# Side-chain changes in a minibinder against a Bacillus cereus protein

The target was an immunoglobulin-like domain-containing protein from Bacillus cereus.

Target sequence: EVVASKGTQELKRVTVNVKESEEPNYILTAKDYTIGDLYIEGEYDPIATKVVLYVEGVAVKNSSLNPTDYTYQVAAESHVTNKNQKVEVVASKGTQELKRITVNVK

Starting minibinder sequence: SEEEFAAAMEALDQIVDRLRQLYPRLEAIKANPGAANAQQQIQQLKQQAQQLRQETKQQVRKNPSIEFDAENIFPMINNLIDQLDKLA

Structure prediction before any mutation:
Amino acid sequence: EVVASKGTQELKRVTVNVKESEEPNYILTAKDYTIGDLYIEGEYDPIATKVVLYVEGVAVKNSSLNPTDYTYQVAAESHVTNKNQKVEVVASKGTQELKRITVNVK
Amino acid sequence: SEEEFAAAMEALDQIVDRLRQLYPRLEAIKANPGAANAQQQIQQLKQQAQQLRQETKQQVRKNPSIEFDAENIFPMINNLIDQLDKLA
């Protein structure tokens, strides 16, 4: 759906507001994580193909996904070791980030 | 390149989608394990899961930068095969 017109170095564009989708509020949850537990667990949206654990802004571990009930587990014990760490999980598809949430660590 | 990375990530998505489609078939076998064709279906599913494992390895070999992103596929395949082995 590309309409392009071209002059010398200037583009005039008649914008057709065709958006296949607004970004919906994708499902992504995380149970509170207690330091010492093996996994962070939660639910993910069926659209997502990955759920990745980030600690201090760095991707550290990819999740095991259950495709029957759309839950995930990500090994967290060696990565989340104190309550002051910024802990997030991120659901994505391909290179597109769908949703990012903070995990409450206790 | 960014284009090669994006295409590789799309290929991983397609593998995940195909793997997801095997799970309802696993559940159907679990629901009727005495069906006449259950053992054939188990072996067919195992073969398909193993093919997906090999395709994933090939994608990572072709594009090592996606290794982390492919990491979740192997546990899903292992889980499926383990369940099928218990049913066989």

All structures and binding effects described here were computed rather than measured, and may be mistaken.

1. The variant N72G ranked higher than the starting design. In the binder's third helix, N72 had hydrogen-bonded to the backbone of target T49 and rested against target N62. Glycine gave up that bond and only grazed target N62 and S63, while binder E71 gained packing against target K61. Removing the side chain may have let the helix settle more comfortably against this strand. The variant became the current lead.

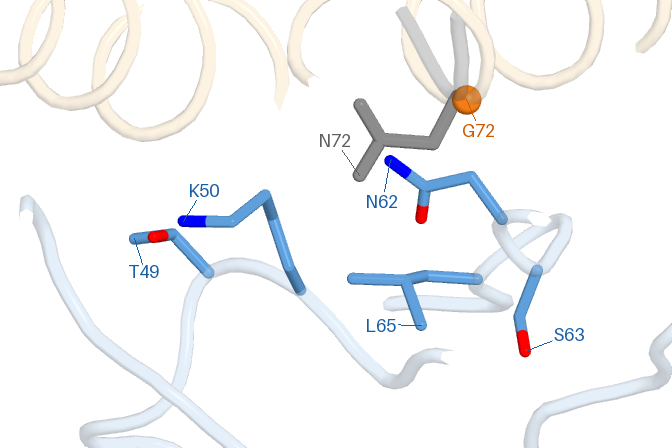
N72G near target T49, N62 and S63, with the old side chain in gray, the new one in orange and target residues in blue. Only one of the repeated predictions is pictured each time, with dashes for its possible hydrogen bonds; the discussion ignores those that don't recur across predictions.

2. R20D/Y23F/F68H/P75E ranked far lower than the current lead, and no reliable bound structure emerged. In the first helix, binder R20 had hydrogen-bonded to the backbone of target P46 and A48 and, like binder Y23, had touched target P67. In the third, binder F68 had lain across target V52 and A59 through N62, and binder P75 against target S64. Aspartate cannot replace arginine as a hydrogen-bond donor, and histidine is more polar than phenylalanine, but no single change could be blamed.

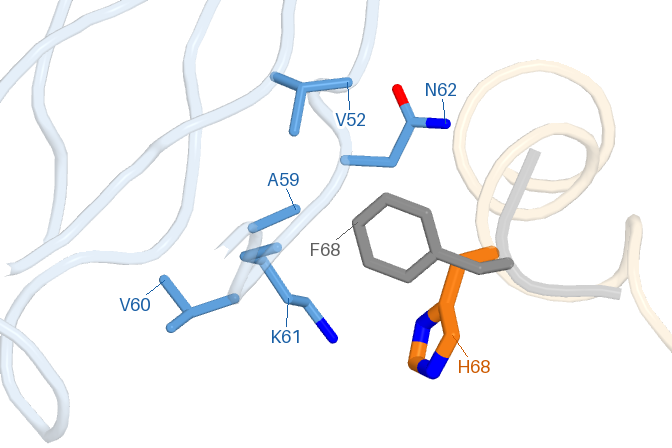
F68H laid onto the lead's pose, with target V52 and A59 through N62.

3. G72A was predicted to be strongly deleterious. The new methyl group pressed on target N62, and binder E71 lost its packing and salt bridge with target K61 and its hydrogen bond to the target N62 backbone. A new salt bridge from binder D17 to target K93 did not compensate. Crowding may have shifted the helix, although size alone was not the explanation: the larger asparagine had been less costly, perhaps because its hydrogen bond repaid part of the penalty.

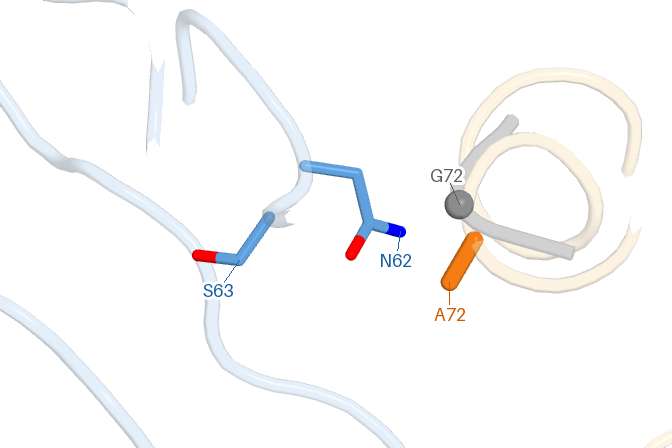
G72A beside target N62 and S63.

4. With M9A, the design ranked much lower. Binder M9, in the first helix, had packed against G94 and T95 in a target loop, whereas alanine reached only G94. The long, flexible methionine probably supplied nonpolar coverage that a methyl group could not.

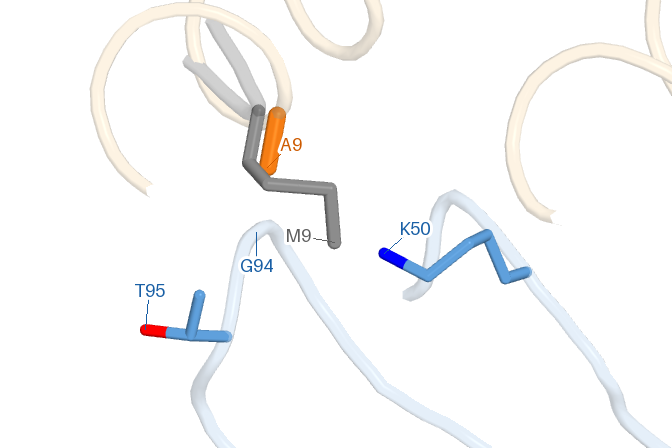
M9A with target K50, G94 and T95.

5. A38I was predicted to be neutral, and the current lead was kept. Binder position 38 lay in the second helix, and neither residue made a lasting contact with the target, so the added bulk apparently had nothing there to engage.

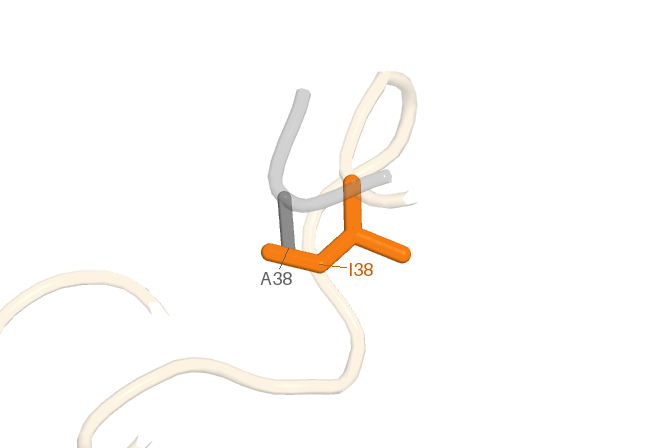
A38I, with no target residue close enough to be drawn.

6. The combination A6N/E71I/G72S/M76K ranked far lower and could not be placed on the target with confidence. Binder A6 had only brushed target T95, but the other changes fell along the third helix. Isoleucine removed the charge that had paired with target K61, serine put a side chain back at binder position 72, and lysine brought a charge to where binder M76 had met the nonpolar target L65 and P67. Their separate effects remained unknown.

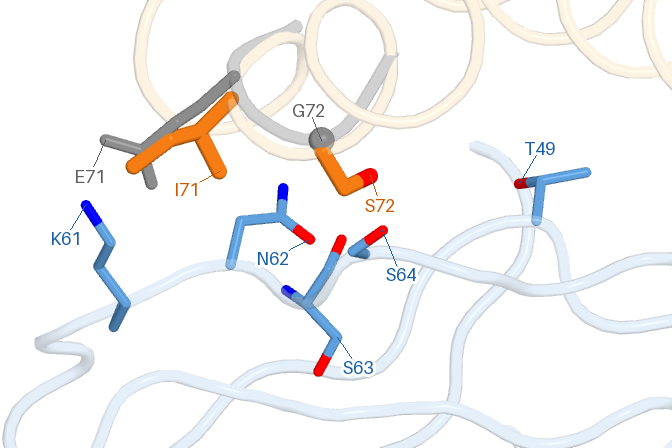
E71I and G72S laid onto the lead's pose, near target T49 and K61 through S64.

7. F5Y/D17E/Y23F/D69E was predicted to be strongly deleterious. Binder Y5 still packed on target T95, and binder F23 on target P67. Binder E17 formed a salt bridge with target K93, and binder E69 formed one with target K50 while keeping its backbone hydrogen bond to target N62. These contacts did not explain the decline. Exposed salt bridges often contribute little, because both charges already interact well with water.

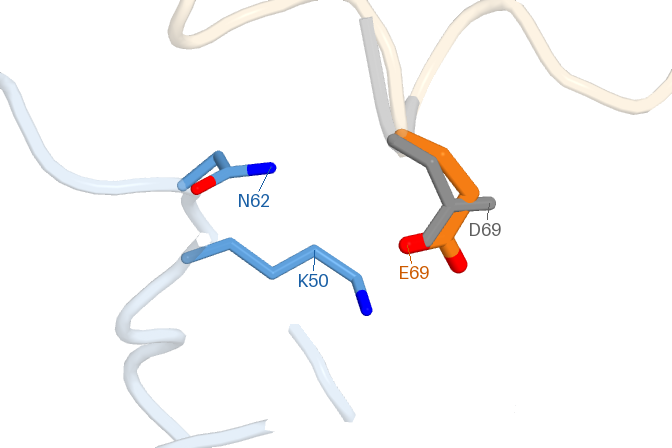
D69E with target K50 and N62.

8. The single change F68A ranked far below the current lead, leaving no dependable model of the complex. The binder's phenylalanine had spread over target V52, A59, V60, K61 and N62, and its backbone had hydrogen-bonded to N62. Alanine retains those backbone groups, so the result suggested that the ring's broad packing held this part of the helix in place.

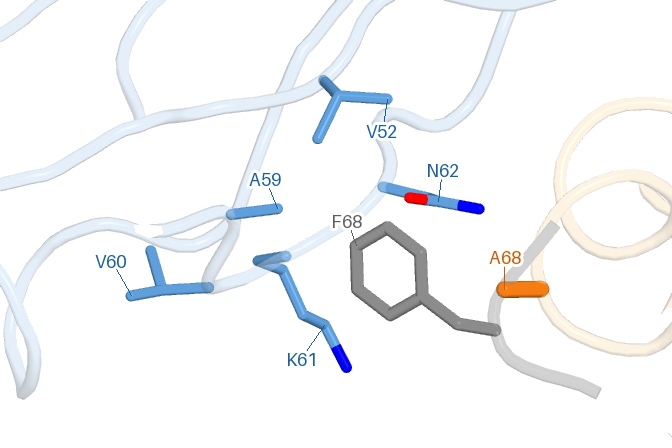
F68A with target V52 and A59 through N62.

9. D13Y/R20F/D69Q/E71D also ranked much lower, and its binding position was uncertain. Binder D13 had hydrogen-bonded to target T49 and the target G94 backbone, and binder R20 to the backbone of target P46 and A48. Aromatic rings were unlikely to reproduce those bonds. Glutamine also removed the negative charge beside target K50, and aspartate shortened the reach toward target K61. Any of these could have contributed.

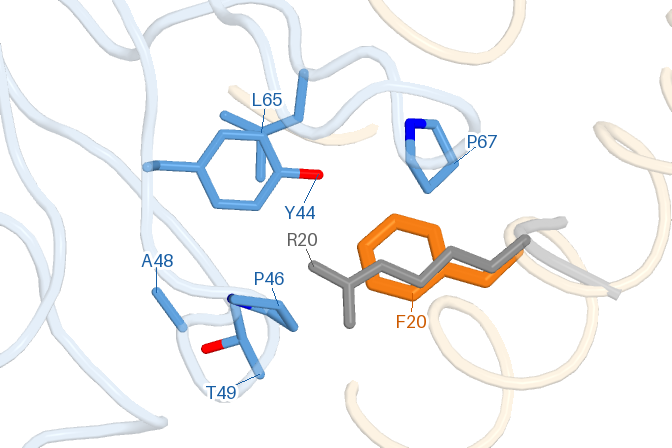
R20F among target Y44, P46, A48, T49, L65 and P67.

10. E10N/A38V/E71T/D82K was predicted to be beneficial and became the current lead, which retained G72. Binder N10 gained a glancing contact with target G94, while binder positions 38 and 82 still had no persistent contact. Binder T71 only brushed target N62, giving up the glutamate's hydrogen bond there and its salt bridge with target K61. That salt bridge was therefore dispensable in this setting. The changes also made the binder less negative, but the contacts did not reveal which change helped, or why.

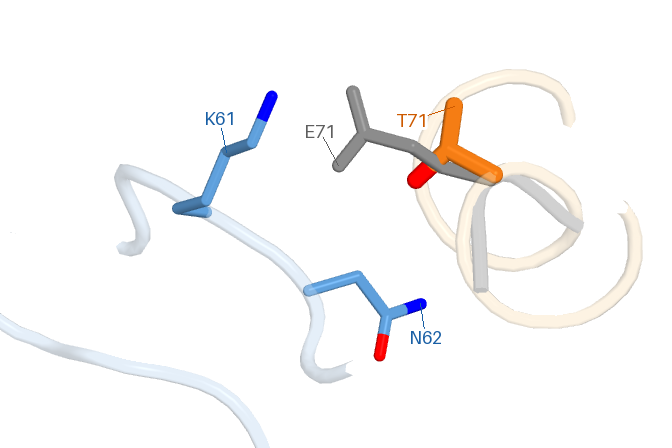
E71T beside target K61 and N62.

11. Against this lead, V16A/R20F/F68L/G72A ranked far lower and yielded no trustworthy complex. Alanine shortened the binder side chain that had packed on target T49, phenylalanine removed the donors that had bound the target P46 and A48 backbone, and leucine replaced the broad ring over target V52. G72A, already unfavorable alone, was also present, so the variant could not show whether leucine would serve at binder position 68.

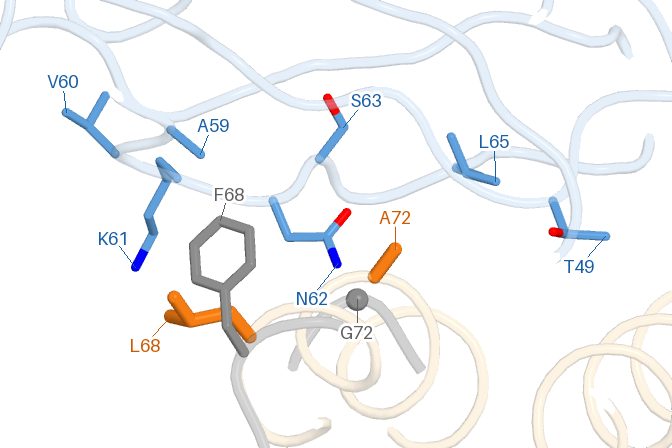
F68L and G72A laid onto the lead's pose, near target T49 and A59 through S63.

12. D69V was predicted to be strongly deleterious. Like aspartate, valine packed on target K50 and made a backbone hydrogen bond to target N62. Its neighbor, binder F68, however, lost both its packing and its backbone bond with N62, and a new contact between binder M9 and target K50 did not make up for it. The branched, uncharged valine may have disturbed the local backbone fit and suited the lysine less well.

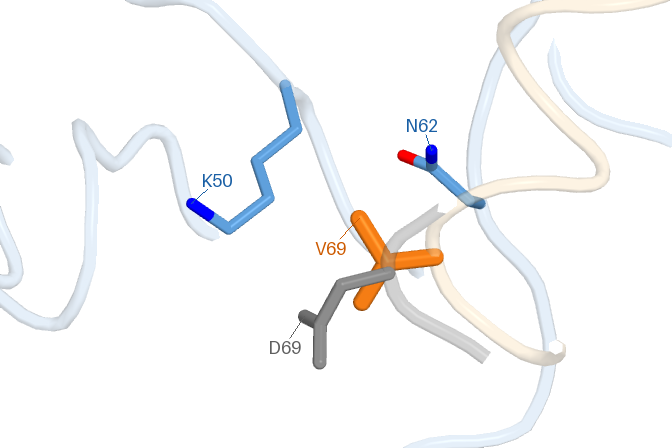
D69V with target K50 and N62.

13. M76Q ranked lower than the current lead. The binder's methionine had packed on target L65 and P67, but glutamine kept only L65. Contacts from binder E27 to target T68 and from binder P75 to target S64 also disappeared. As the two side chains are similar in length, the polar amide was probably a poorer match for this nonpolar patch.

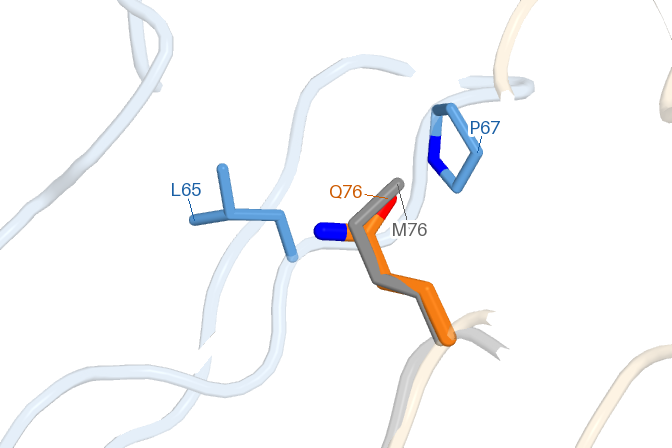
M76Q with target L65 and P67.

14. A large drop in rank followed F68D, and the binder could not be positioned reliably. The change put a short, charged group in place of the ring that had covered target V52 and A59 through N62. Lost packing, and perhaps the cost of burying a carboxylate, apparently outweighed any attraction to target K61.

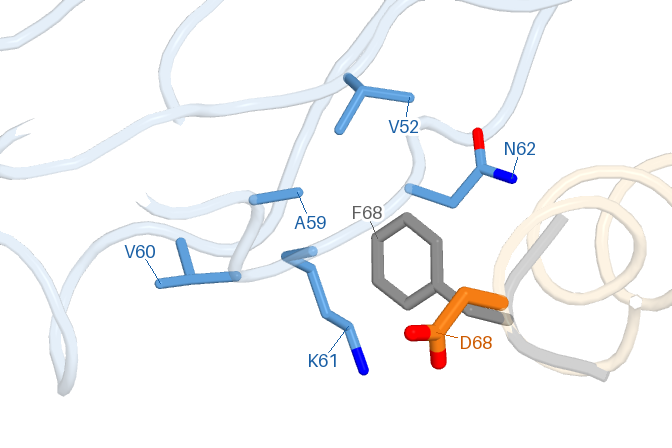
F68D laid onto the lead's pose, with target V52 and A59 through N62.

15. V16E/E27L/F68W/D69E was predicted to be strongly deleterious, with no convincing bound arrangement. It introduced a charge where binder V16 had packed on target T49, replaced the glutamate touching target T68, enlarged the ring over target V52 and lengthened the acid beside target K50. Keeping binder position 68 aromatic did not preserve the predicted complex, though tryptophan itself could not be judged amid the other changes.

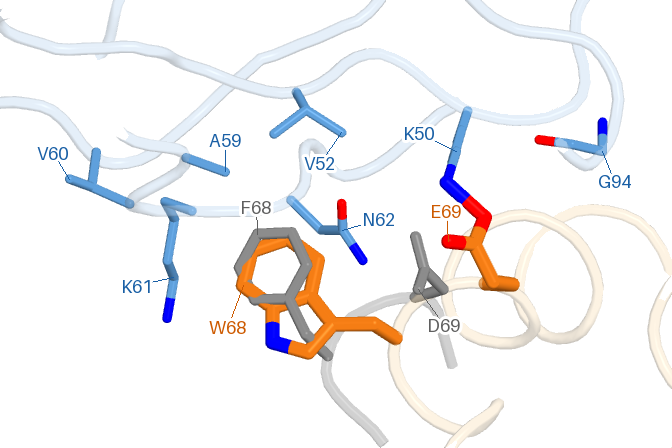
F68W and D69E with target K50, V52 and A59 through N62.

16. F68T ranked far lower, again without a dependable structure. Threonine is small, branched and partly polar, and could hardly span the target surface from V52 to N62. Together with alanine and aspartate, it pointed to a need for a large nonpolar side chain at this binder position.

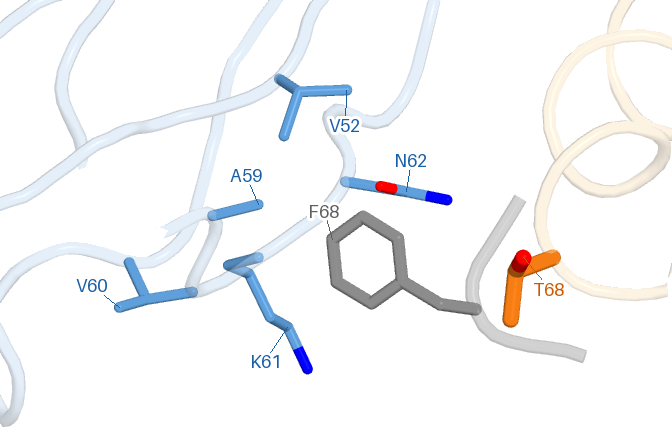
F68T with target V52 and A59 through N62.

17. The variant M9T/E27N/F68I/G72N ranked much lower, and its placement on the target was unresolved. It shortened the binder side chains that had reached target G94, T95 and T68, exchanged the flat ring over target V52 for a branched chain, and restored the asparagine beside target N62. Earlier single changes cast suspicion on binder positions 9, 68 and 72, but their shares could not be separated.

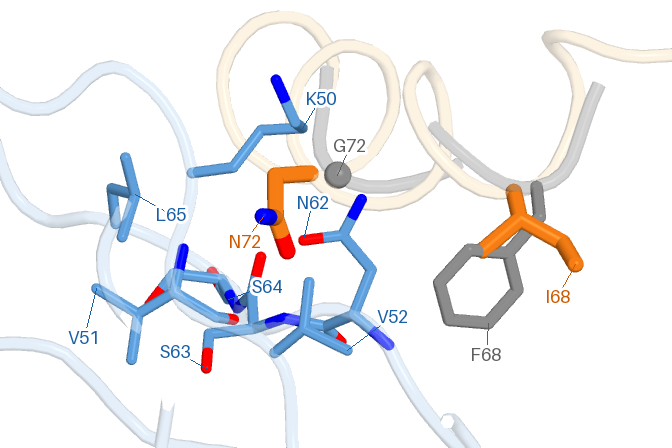
F68I and G72N laid onto the lead's pose, near target K50 through V52 and N62 through L65.

18. P75Y was predicted to be beneficial and became the current lead. Binder P75 had touched only target S64. Tyrosine kept that contact, added packing on target N62 and hydrogen-bonded to target K61, although binder D13 lost its packing on target K93. The long ring with its polar tip seemed well suited to this polar strand, and removing a proline may also have eased the third helix.

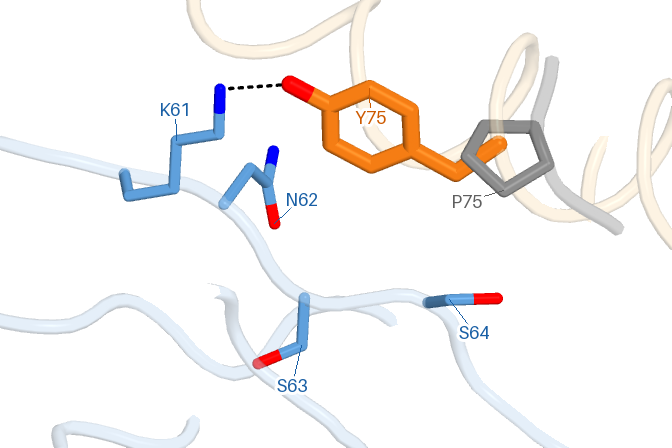
P75Y with target K61, N62, S63 and S64.

The best design overall carried E10N/A38V/E71T/G72/Y75/K82 in place of the starting residues, the last three arising from N72G, P75Y and D82K. It ranked far higher than the starting design, and its interface was predicted with confidence.

Final minibinder sequence: SEEEFAAAMNALDQIVDRLRQLYPRLEAIKANPGAANVQQQIQQLKQQAQQLRQETKQQVRKNPSIEFDATGIFYMINNLIKQLDKLA

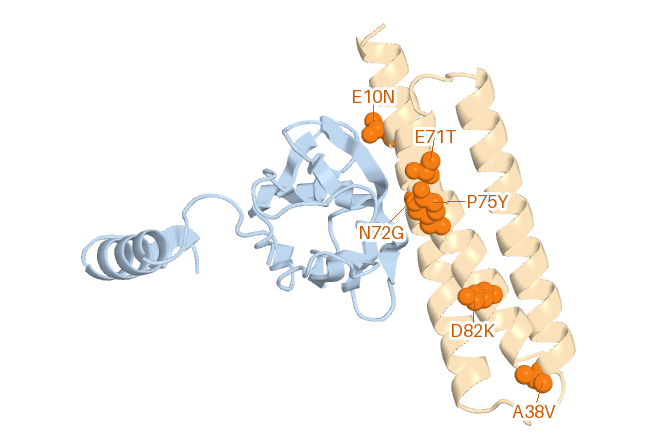
The whole final complex, with the target in pale blue, the binder in pale orange and side chains that differ from the start as orange spheres.

For this target, the predictions favored a binder whose third helix fitted closely along the strand containing target K61 and N62. They favored a large nonpolar side chain at binder position 68, where only phenylalanine was seen to work, and aspartate at 69 beside target K50, with both backbones bonded to target N62. Glycine was preferred at binder position 72, tyrosine at 75 to reach target K61, and methionine at 76 over target L65 and P67.

On the binder's first helix, the predictions favored the reach of M9 toward target G94 and T95. Binder D13 and R20 supplied hydrogen bonds, while F5, V16, Y23 and E27 packed on target T95, T49, P67 and T68, respectively. These six were changed only in combinations, so their individual importance remained uncertain.

The predictions argued against small or charged replacements for binder F68, alanine at 9 or 72, valine at 69 and glutamine at 76. Additional salt bridges did not guarantee a higher rank, and close nonpolar packing with intact backbone hydrogen bonds appeared to be the better guide.